# Nanobody variants against a Pseudomonadota response regulator

Target sequence: MARKHILIVDDSPTDVQALTDQLGQIGDFEISVATDGEEGVKKANDLLPDLILMDIVMPGMNGFRATREITRTEKTAHIPVLIVTTKEQMSDNIWAIRQGACGFLNKPVDLQELKPLVEEALA

Starting nanobody: QVQLQESGGGSVQAGGSLRLSCVASGSTSGILIMDWYRQAPGKQRELVAGISNGGDTVYGDFVKGRFTISRDNAKNTVYLQMDSLKPEDTAVYYCAARKQSETGLINTYWGHGTQVTVSS

Here is the predicted structure of the unmutated complex.
């Protein structure tokens, strides 16, 4: 496929819709969604997206653990993972970076912050 | 570009102490985290201790209070005080810095490593 593929891992339908709309303003992407960390890891392996937007707080496997599993598995380790979370979780962003995340964004997501991160991560 | 230089490694008898230093130079603005990792032969690299730019610290479970990480912001230096050393602590110790670029992406820079050898 010529289109870049972005996996959103987030259990909030509202946040998923907002990210999808914002990504549509950046480019023409194929979008897949996972609603928890286990599904996120599985879809990363099955679909091999070009970029993952990962929420930290989700039911079951949290975003830290999902990020670590993706980045430590040879098949998926190349996929950039951007954390999307709230400002009060700054220590969580640092821990996610230690798990292998390549950046973070605070909710509510600002298109002016999202666009350059997405473009550089997909470059 | 960030350059990391470790120092303070060496040989010590079990129960002894060492203090490792890691000096960051080059384009150091934007460093969010400086960590110490270690790797023994045949084992995976593992986190020993880390410190954020806000002063928050983390330690690997095996540390059990024996090591202390600290930072001197004026010198762009992170220290690892290692007390009550055991033969199991024998490894190459690496400094890592995680820097946020202007676009917001995180890059990781590694030092060359310093050998720590603990004899029984």

The target was a response regulator from Pseudomonadota; the sequence may be only one domain of it. Both the structures and the verdicts were computed: complexes were modelled and their interfaces scored, with nothing measured. Residue numbers run straight along each chain and do not follow an antibody scheme.

## The site

The starting nanobody was modelled against two helices and a nearby loop of the target. On one helix, Ile94, Ile97 and Arg98 met binder residues Ile33 and Asp35 (CDR1), Val58 (CDR2) and Arg98 (CDR3). Asp35 also formed a salt bridge with the target's Arg98. On the other side, Leu117, Glu120 and Ala121 lay against CDR3, where Leu105 packed and Thr103 hydrogen-bonded to Glu120. Between them, Ile106 paired backbone to backbone with Cys102. Both chains have an Arg98, so each mention says whose it is.

## The target's Arg98 and the Glu120 helix

The first variant was Asp35Thr, in CDR1. Asp35 packed on the target's Arg98 and held it in a salt bridge. The replacement scored far below the baseline, which stayed as it was. The model found no reliable placement for this variant, so its contacts can't be read; the loss of the negative charge facing Arg98 is the likely reason.

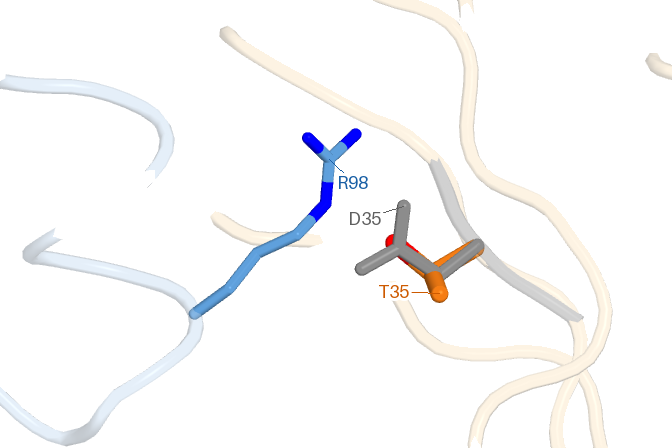
Asp35Thr laid onto the earlier design's pose, with the old side chain gray, the new one orange and the target's Arg98 blue. In every panel, a dashed line is a polar contact in that particular model; the description keeps to bonds found in a majority of the models.

Leu105Tyr changed a CDR3 residue that packed on the target's Cys102, Leu117, Glu120 and Ala121. Predicted binding was improved, and tyrosine joined the baseline. Tyr105 covered the same four residues, while neighbouring Thr103 shifted its packing from Glu120 to Pro116. The larger aromatic surface probably suited this mostly nonpolar patch.

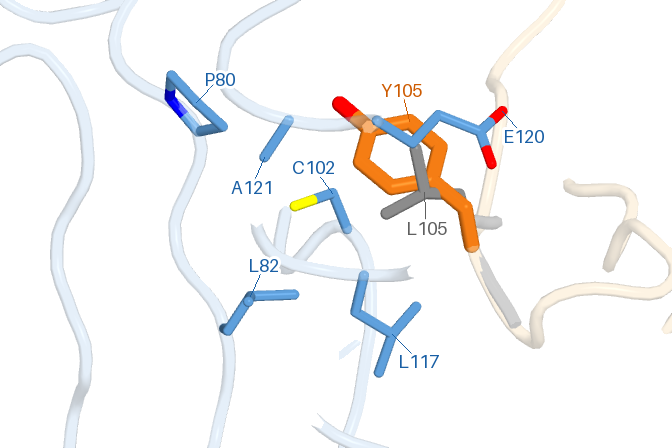
Leu105Tyr beside the target's Cys102, Leu117, Glu120 and Ala121.

Asn107Leu lay near the end of CDR3, where Asn107 made only a marginal contact with Glu120. The calculation put predicted binding level with the baseline, which was retained. Leu107 had no lasting contact with the target, so there was probably little at this position to win or lose.

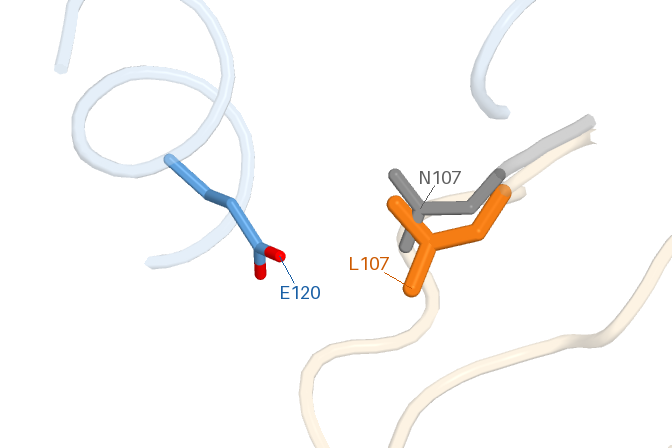
Asn107Leu near the target's Glu120.

## The CDR1 and CDR2 edge

Ser52Gly, in CDR2, removed a small polar side chain that just reached the target's Arg98. Predicted binding was unchanged, and serine stayed. Gly52 kept the same slight contact, which suggests that the serine side chain contributed little.

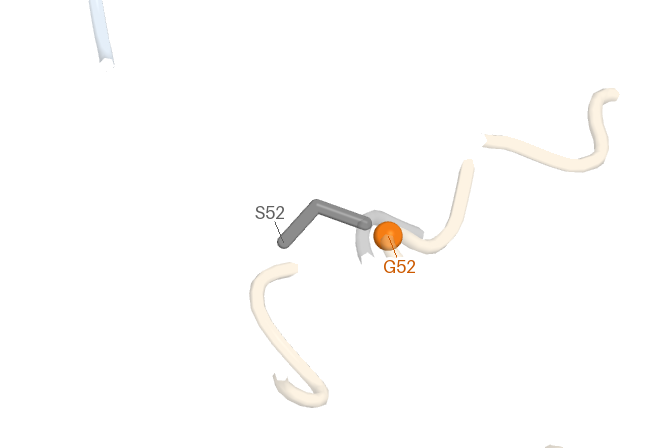
Ser52Gly, with no target residue close enough to be drawn.

Thr28Ile was a CDR1 replacement at a position with no lasting target contact. It ranked about even with the baseline, and Thr28 was kept. Ile28 did not reach the target either, so the added greasy surface had nothing evident to pack against.

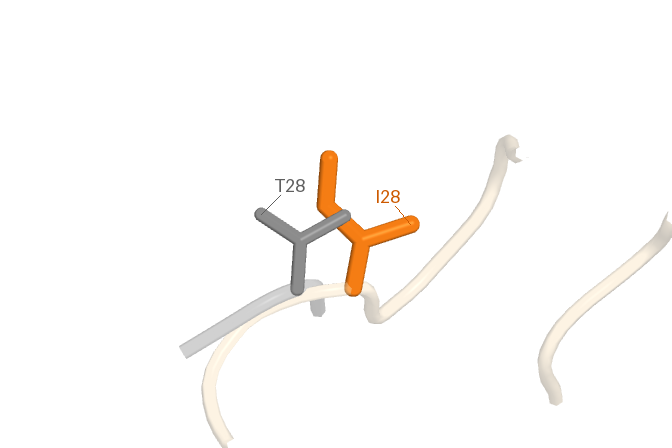
Thr28Ile, with no target residue close enough to be drawn.

Ser52Met returned to the CDR2 serine, this time with a long, nonpolar side chain in place of one that only grazed the target's Arg98. The score was again about the same, and the baseline did not change. Met52 did pack on Ile94, and Ser101 gained a hydrogen bond to Glu120, but Ile33 lost its packing on the target's Arg98. The gains and the loss may have offset each other.

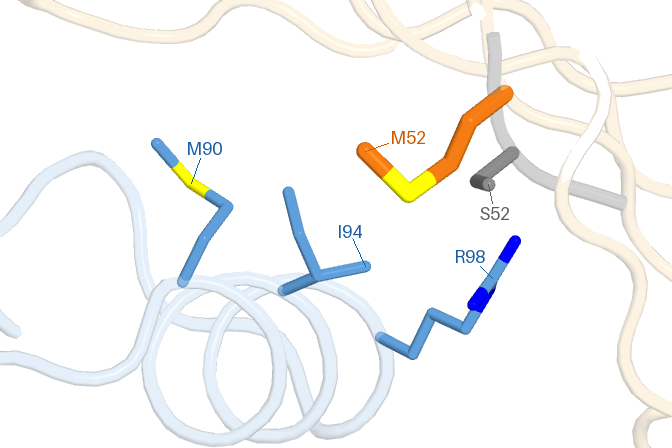
Ser52Met beside the target's Met90, Ile94 and Arg98.

## The helix face around Ile94 and Arg98

Ile33Phe enlarged a CDR1 side chain that packed on Ile94 and Arg98 of the target. It was disfavored by the calculation, ranking worse than the baseline, so isoleucine remained. Phe33 touched both residues and Ile97 as well. More contact did not mean a better score here; the bulkier ring may have been harder to accommodate.

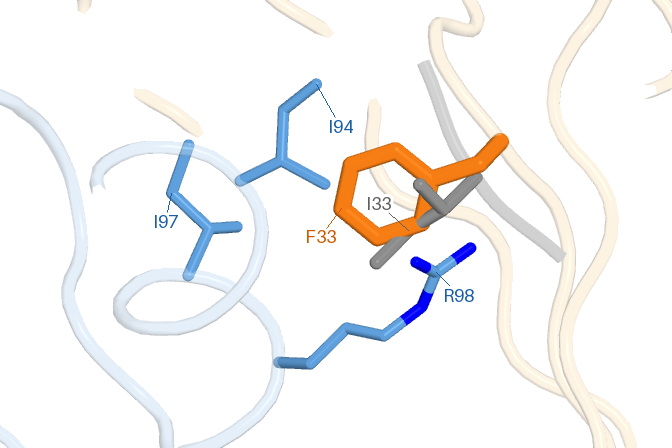
Ile33Phe beside the target's Ile94, Ile97 and Arg98.

Arg98Met replaced the binder's own Arg98, in CDR3, which packed on the target's Ile97 and Arg98. Predicted binding was unchanged, and the arginine was kept. Met98 packed on the same two residues, and Ile33 additionally reached Ile97. The positive charge therefore seemed to matter little here, perhaps because either long side chain could cover the surface.

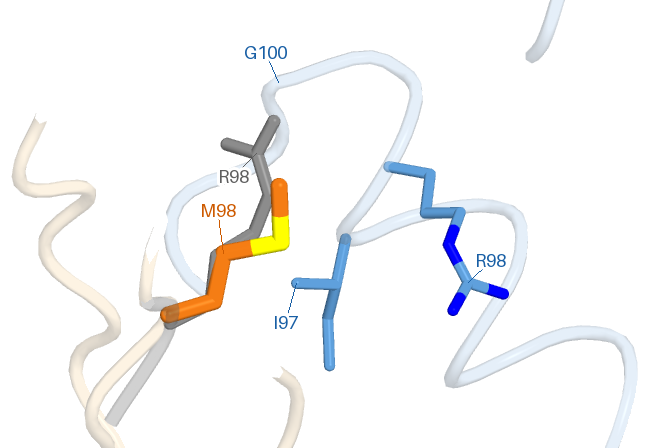
Binder Arg98Met beside the target's Ile97, Arg98 and Gly100.

Ile33Ala took the same CDR1 position in the other direction, shrinking the side chain that packed on Ile94 and the target's Arg98. This variant scored above the baseline and replaced it. Ala33 made only slight contact with those residues, while Ile106 newly packed on Phe104. Together with the phenylalanine result, this hints that a small side chain fits better at this point.

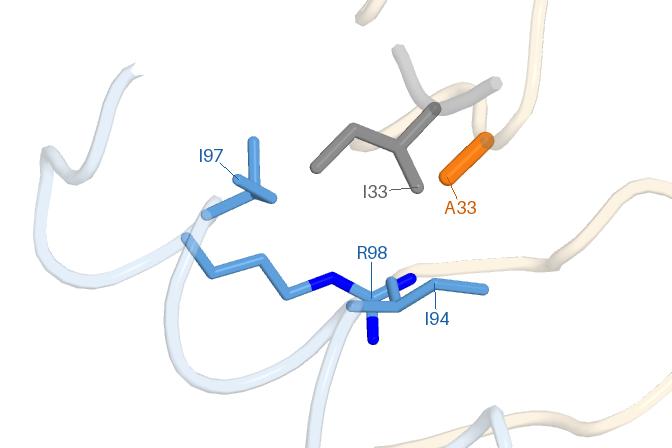
Ile33Ala beside the target's Ile94, Ile97 and Arg98.

Val58Asp put an acid in CDR2 where valine had packed on the target's Arg98. Predicted binding was greatly reduced, and valine stayed. Asp58 still packed on Arg98, but Asp35 lost both its packing and its salt bridge there. Leu47 moved from Trp95 to Arg72, while Leu32 gained packing on Ile97 and Ser52 on Ile94. A second negative charge probably disturbed the existing pairing instead of adding to it.

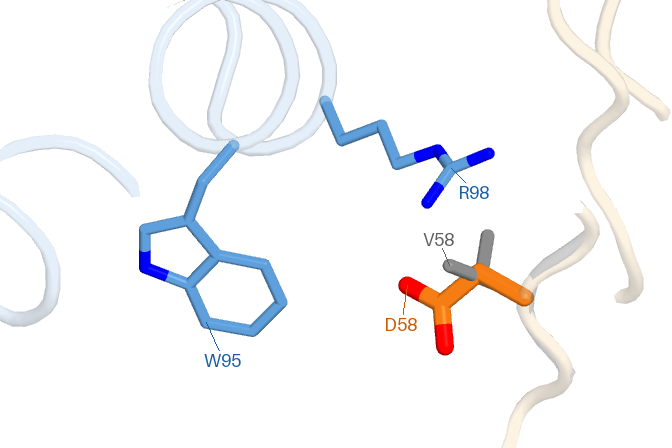
Val58Asp near the target's Trp95 and Arg98, with the old binder laid onto the new pose.

## CDR3 against Leu117 and Glu120

Tyr105Phe removed only the hydroxyl from the tyrosine that packed on Cys102, Leu117, Glu120 and Ala121. The two versions ranked about the same, so Tyr105 was retained. Phe105 packed on all four residues, although Ile106 lost its contact with Phe104. The ring, more than the hydroxyl, seems to do the work at this position.

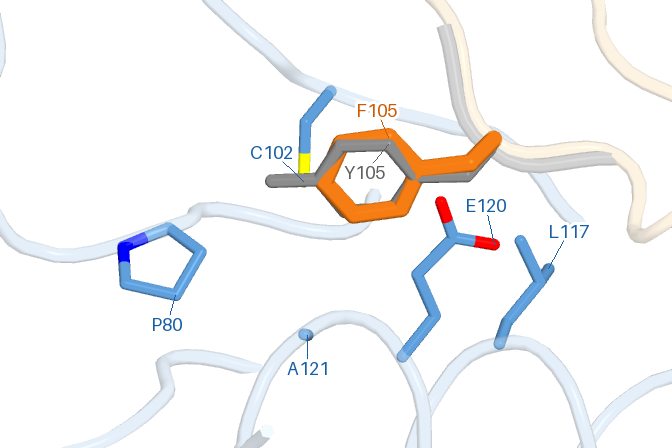
Tyr105Phe beside the target's Pro80, Cys102, Leu117, Glu120 and Ala121.

Ser101Lys placed a long, positively charged side chain where serine had barely met Glu120. The replacement was favored by the calculation and carried forward. Lys101 packed on Glu120 and formed a salt bridge with it, even as Ile106 gave up its packing on Phe104. The pairing of opposite charges is the likely source of the gain.

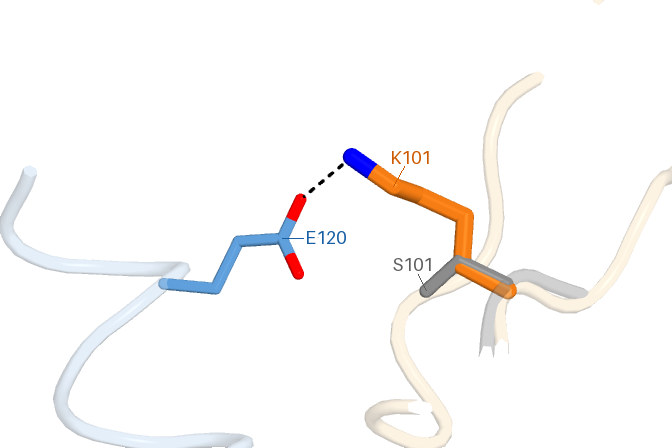
Ser101Lys beside the target's Glu120.

## Asp35 and the target's Arg98

Asp35Asn kept nearly the same size and shape but removed the charge from the residue that formed the salt bridge with the target's Arg98. Predicted binding fell far below the baseline, and aspartate stayed. Asn35 hardly touched Arg98. Elsewhere, the binder's Asp56 gained a backbone hydrogen bond to that arginine, and the binder's Arg98 gained one to the backbone of Ile97 as well as packing on Gly100. Leu32 and Leu47 lost their packing on Phe104 and Trp95. The missing charge is the simplest explanation, since polarity alone did not preserve the contact.

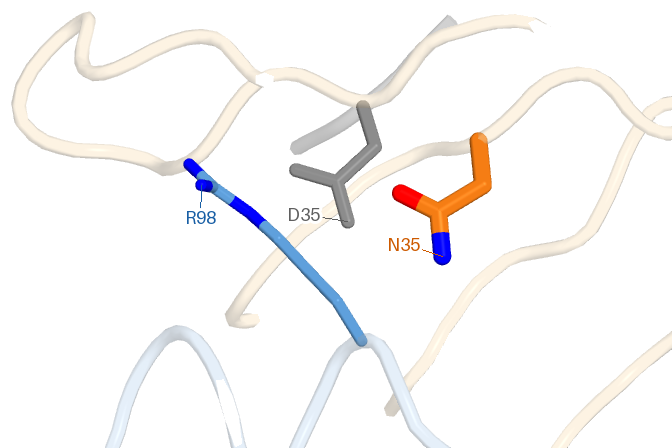
Asp35Asn beside the target's Arg98.

## CDR3 from Cys102 to Pro116

Tyr105His exchanged the tyrosine packed on Cys102, Leu117, Glu120 and Ala121 for a smaller, more polar ring. It ranked far worse, and the baseline was unchanged. The model gave no dependable placement, so no new contacts can be described. Histidine's greater polarity may suit this patch poorly.

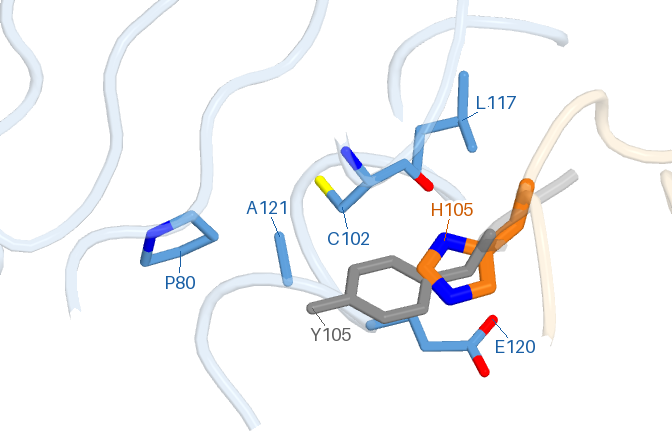
Tyr105His beside the target's Pro80, Cys102, Leu117, Glu120 and Ala121.

Ile106Val trimmed a CDR3 side chain that packed on Ile97 and Cys102, with its backbone hydrogen-bonded to that of Cys102. Predicted binding was improved, and valine entered the baseline. Val106 kept every one of those contacts, so the contacts themselves do not explain the gain.

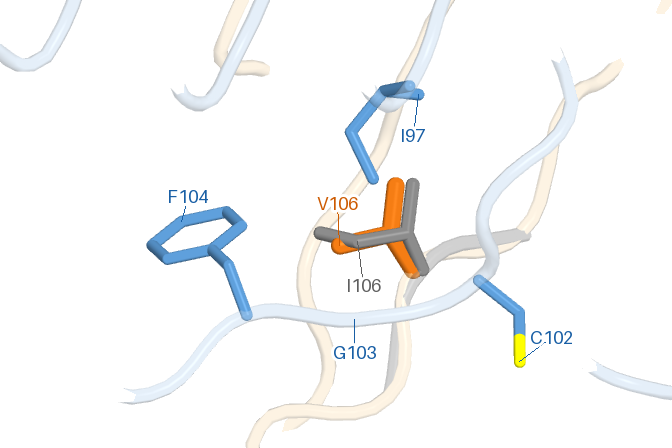
Ile106Val beside the target's Ile97, Cys102, Gly103 and Phe104.

Arg98Trp gave the binder a broad aromatic side chain where its arginine packed on the target's Ile97 and Arg98. The variant scored below the baseline, and arginine was kept. Trp98 packed on the same pair, but Leu32 lost its contact with Ile94. Bulk is a more likely problem than the lost charge, given that uncharged methionine had been tolerated.

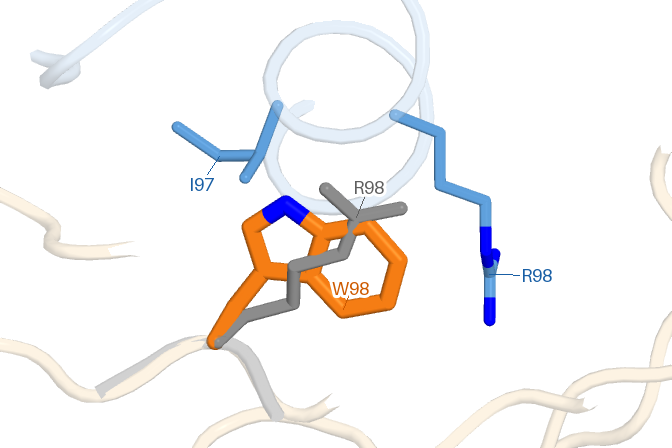
Binder Arg98Trp beside the target's Ile97 and Arg98.

Thr103Leu replaced a CDR3 residue that packed on Pro116 and hydrogen-bonded to Glu120. Predicted binding was greatly reduced, leaving threonine in place. No trustworthy pose emerged. Leucine's side chain cannot form a hydrogen bond, which may account for the drop.

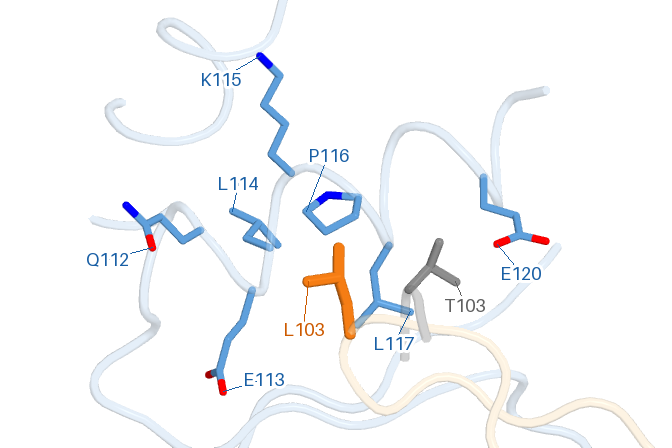
Thr103Leu laid onto the earlier design's pose, near the target's Pro116, Leu117 and Glu120.

## The complete interface

The best design overall combined Ile33Ala, Ser101Lys, Leu105Tyr and Ile106Val.

Final nanobody: QVQLQESGGGSVQAGGSLRLSCVASGSTSGILAMDWYRQAPGKQRELVAGISNGGDTVYGDFVKGRFTISRDNAKNTVYLQMDSLKPEDTAVYYCAARKQKETGYVNTYWGHGTQVTVSS

It ranked far better than the starting design, and its modelled interface was confident. Asp35 and Val58 met the target's Arg98, Lys101 and Thr103 held Glu120, and Tyr105 covered the patch around Leu117. Val106 paired with Cys102, while Leu32 packed on Ile94 and Phe104, and framework Leu47 on Trp95.

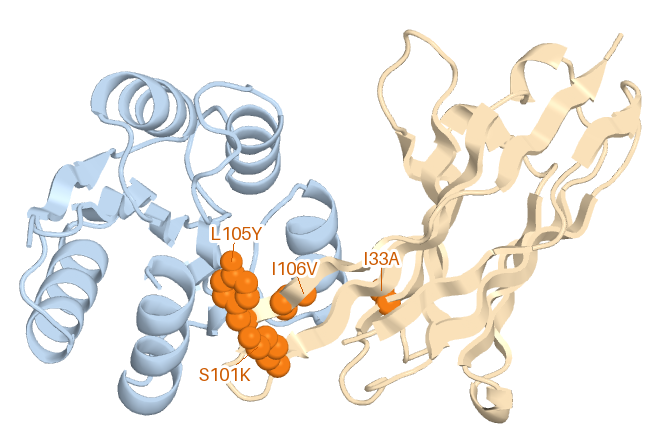
The whole final complex, with the target pale blue, the binder pale orange and the side chains that differ from the start as orange spheres.

## What this target wants from a binder

The predictions favored a negative charge at binder position 35, facing the target's Arg98; neither polar threonine nor asparagine could stand in for aspartate. They also favored leaving that pairing undisturbed: valine at position 58 packed on the same arginine, whereas an added acid there came with the loss of the salt bridge.

At the other end, Glu120 favored a positively charged partner, supplied by Lys101, along with a side chain at 103 that can hydrogen-bond, as threonine does. Leucine at 103 was strongly disfavored. The patch formed by Cys102, Leu117, Glu120 and Ala121 called for a large aromatic ring at 105. Tyrosine and phenylalanine were about equal, leucine was weaker than tyrosine, and histidine was best avoided.

Size mattered between these two ends. Position 33 favored alanine over isoleucine, and isoleucine over phenylalanine. Position 106 favored valine over isoleucine, for reasons the contacts do not show. At position 98, the binder could carry arginine or methionine, but tryptophan was disfavored. Positions 28, 52 and 107 tolerated the replacements tried without a clear change, so they offered little leverage.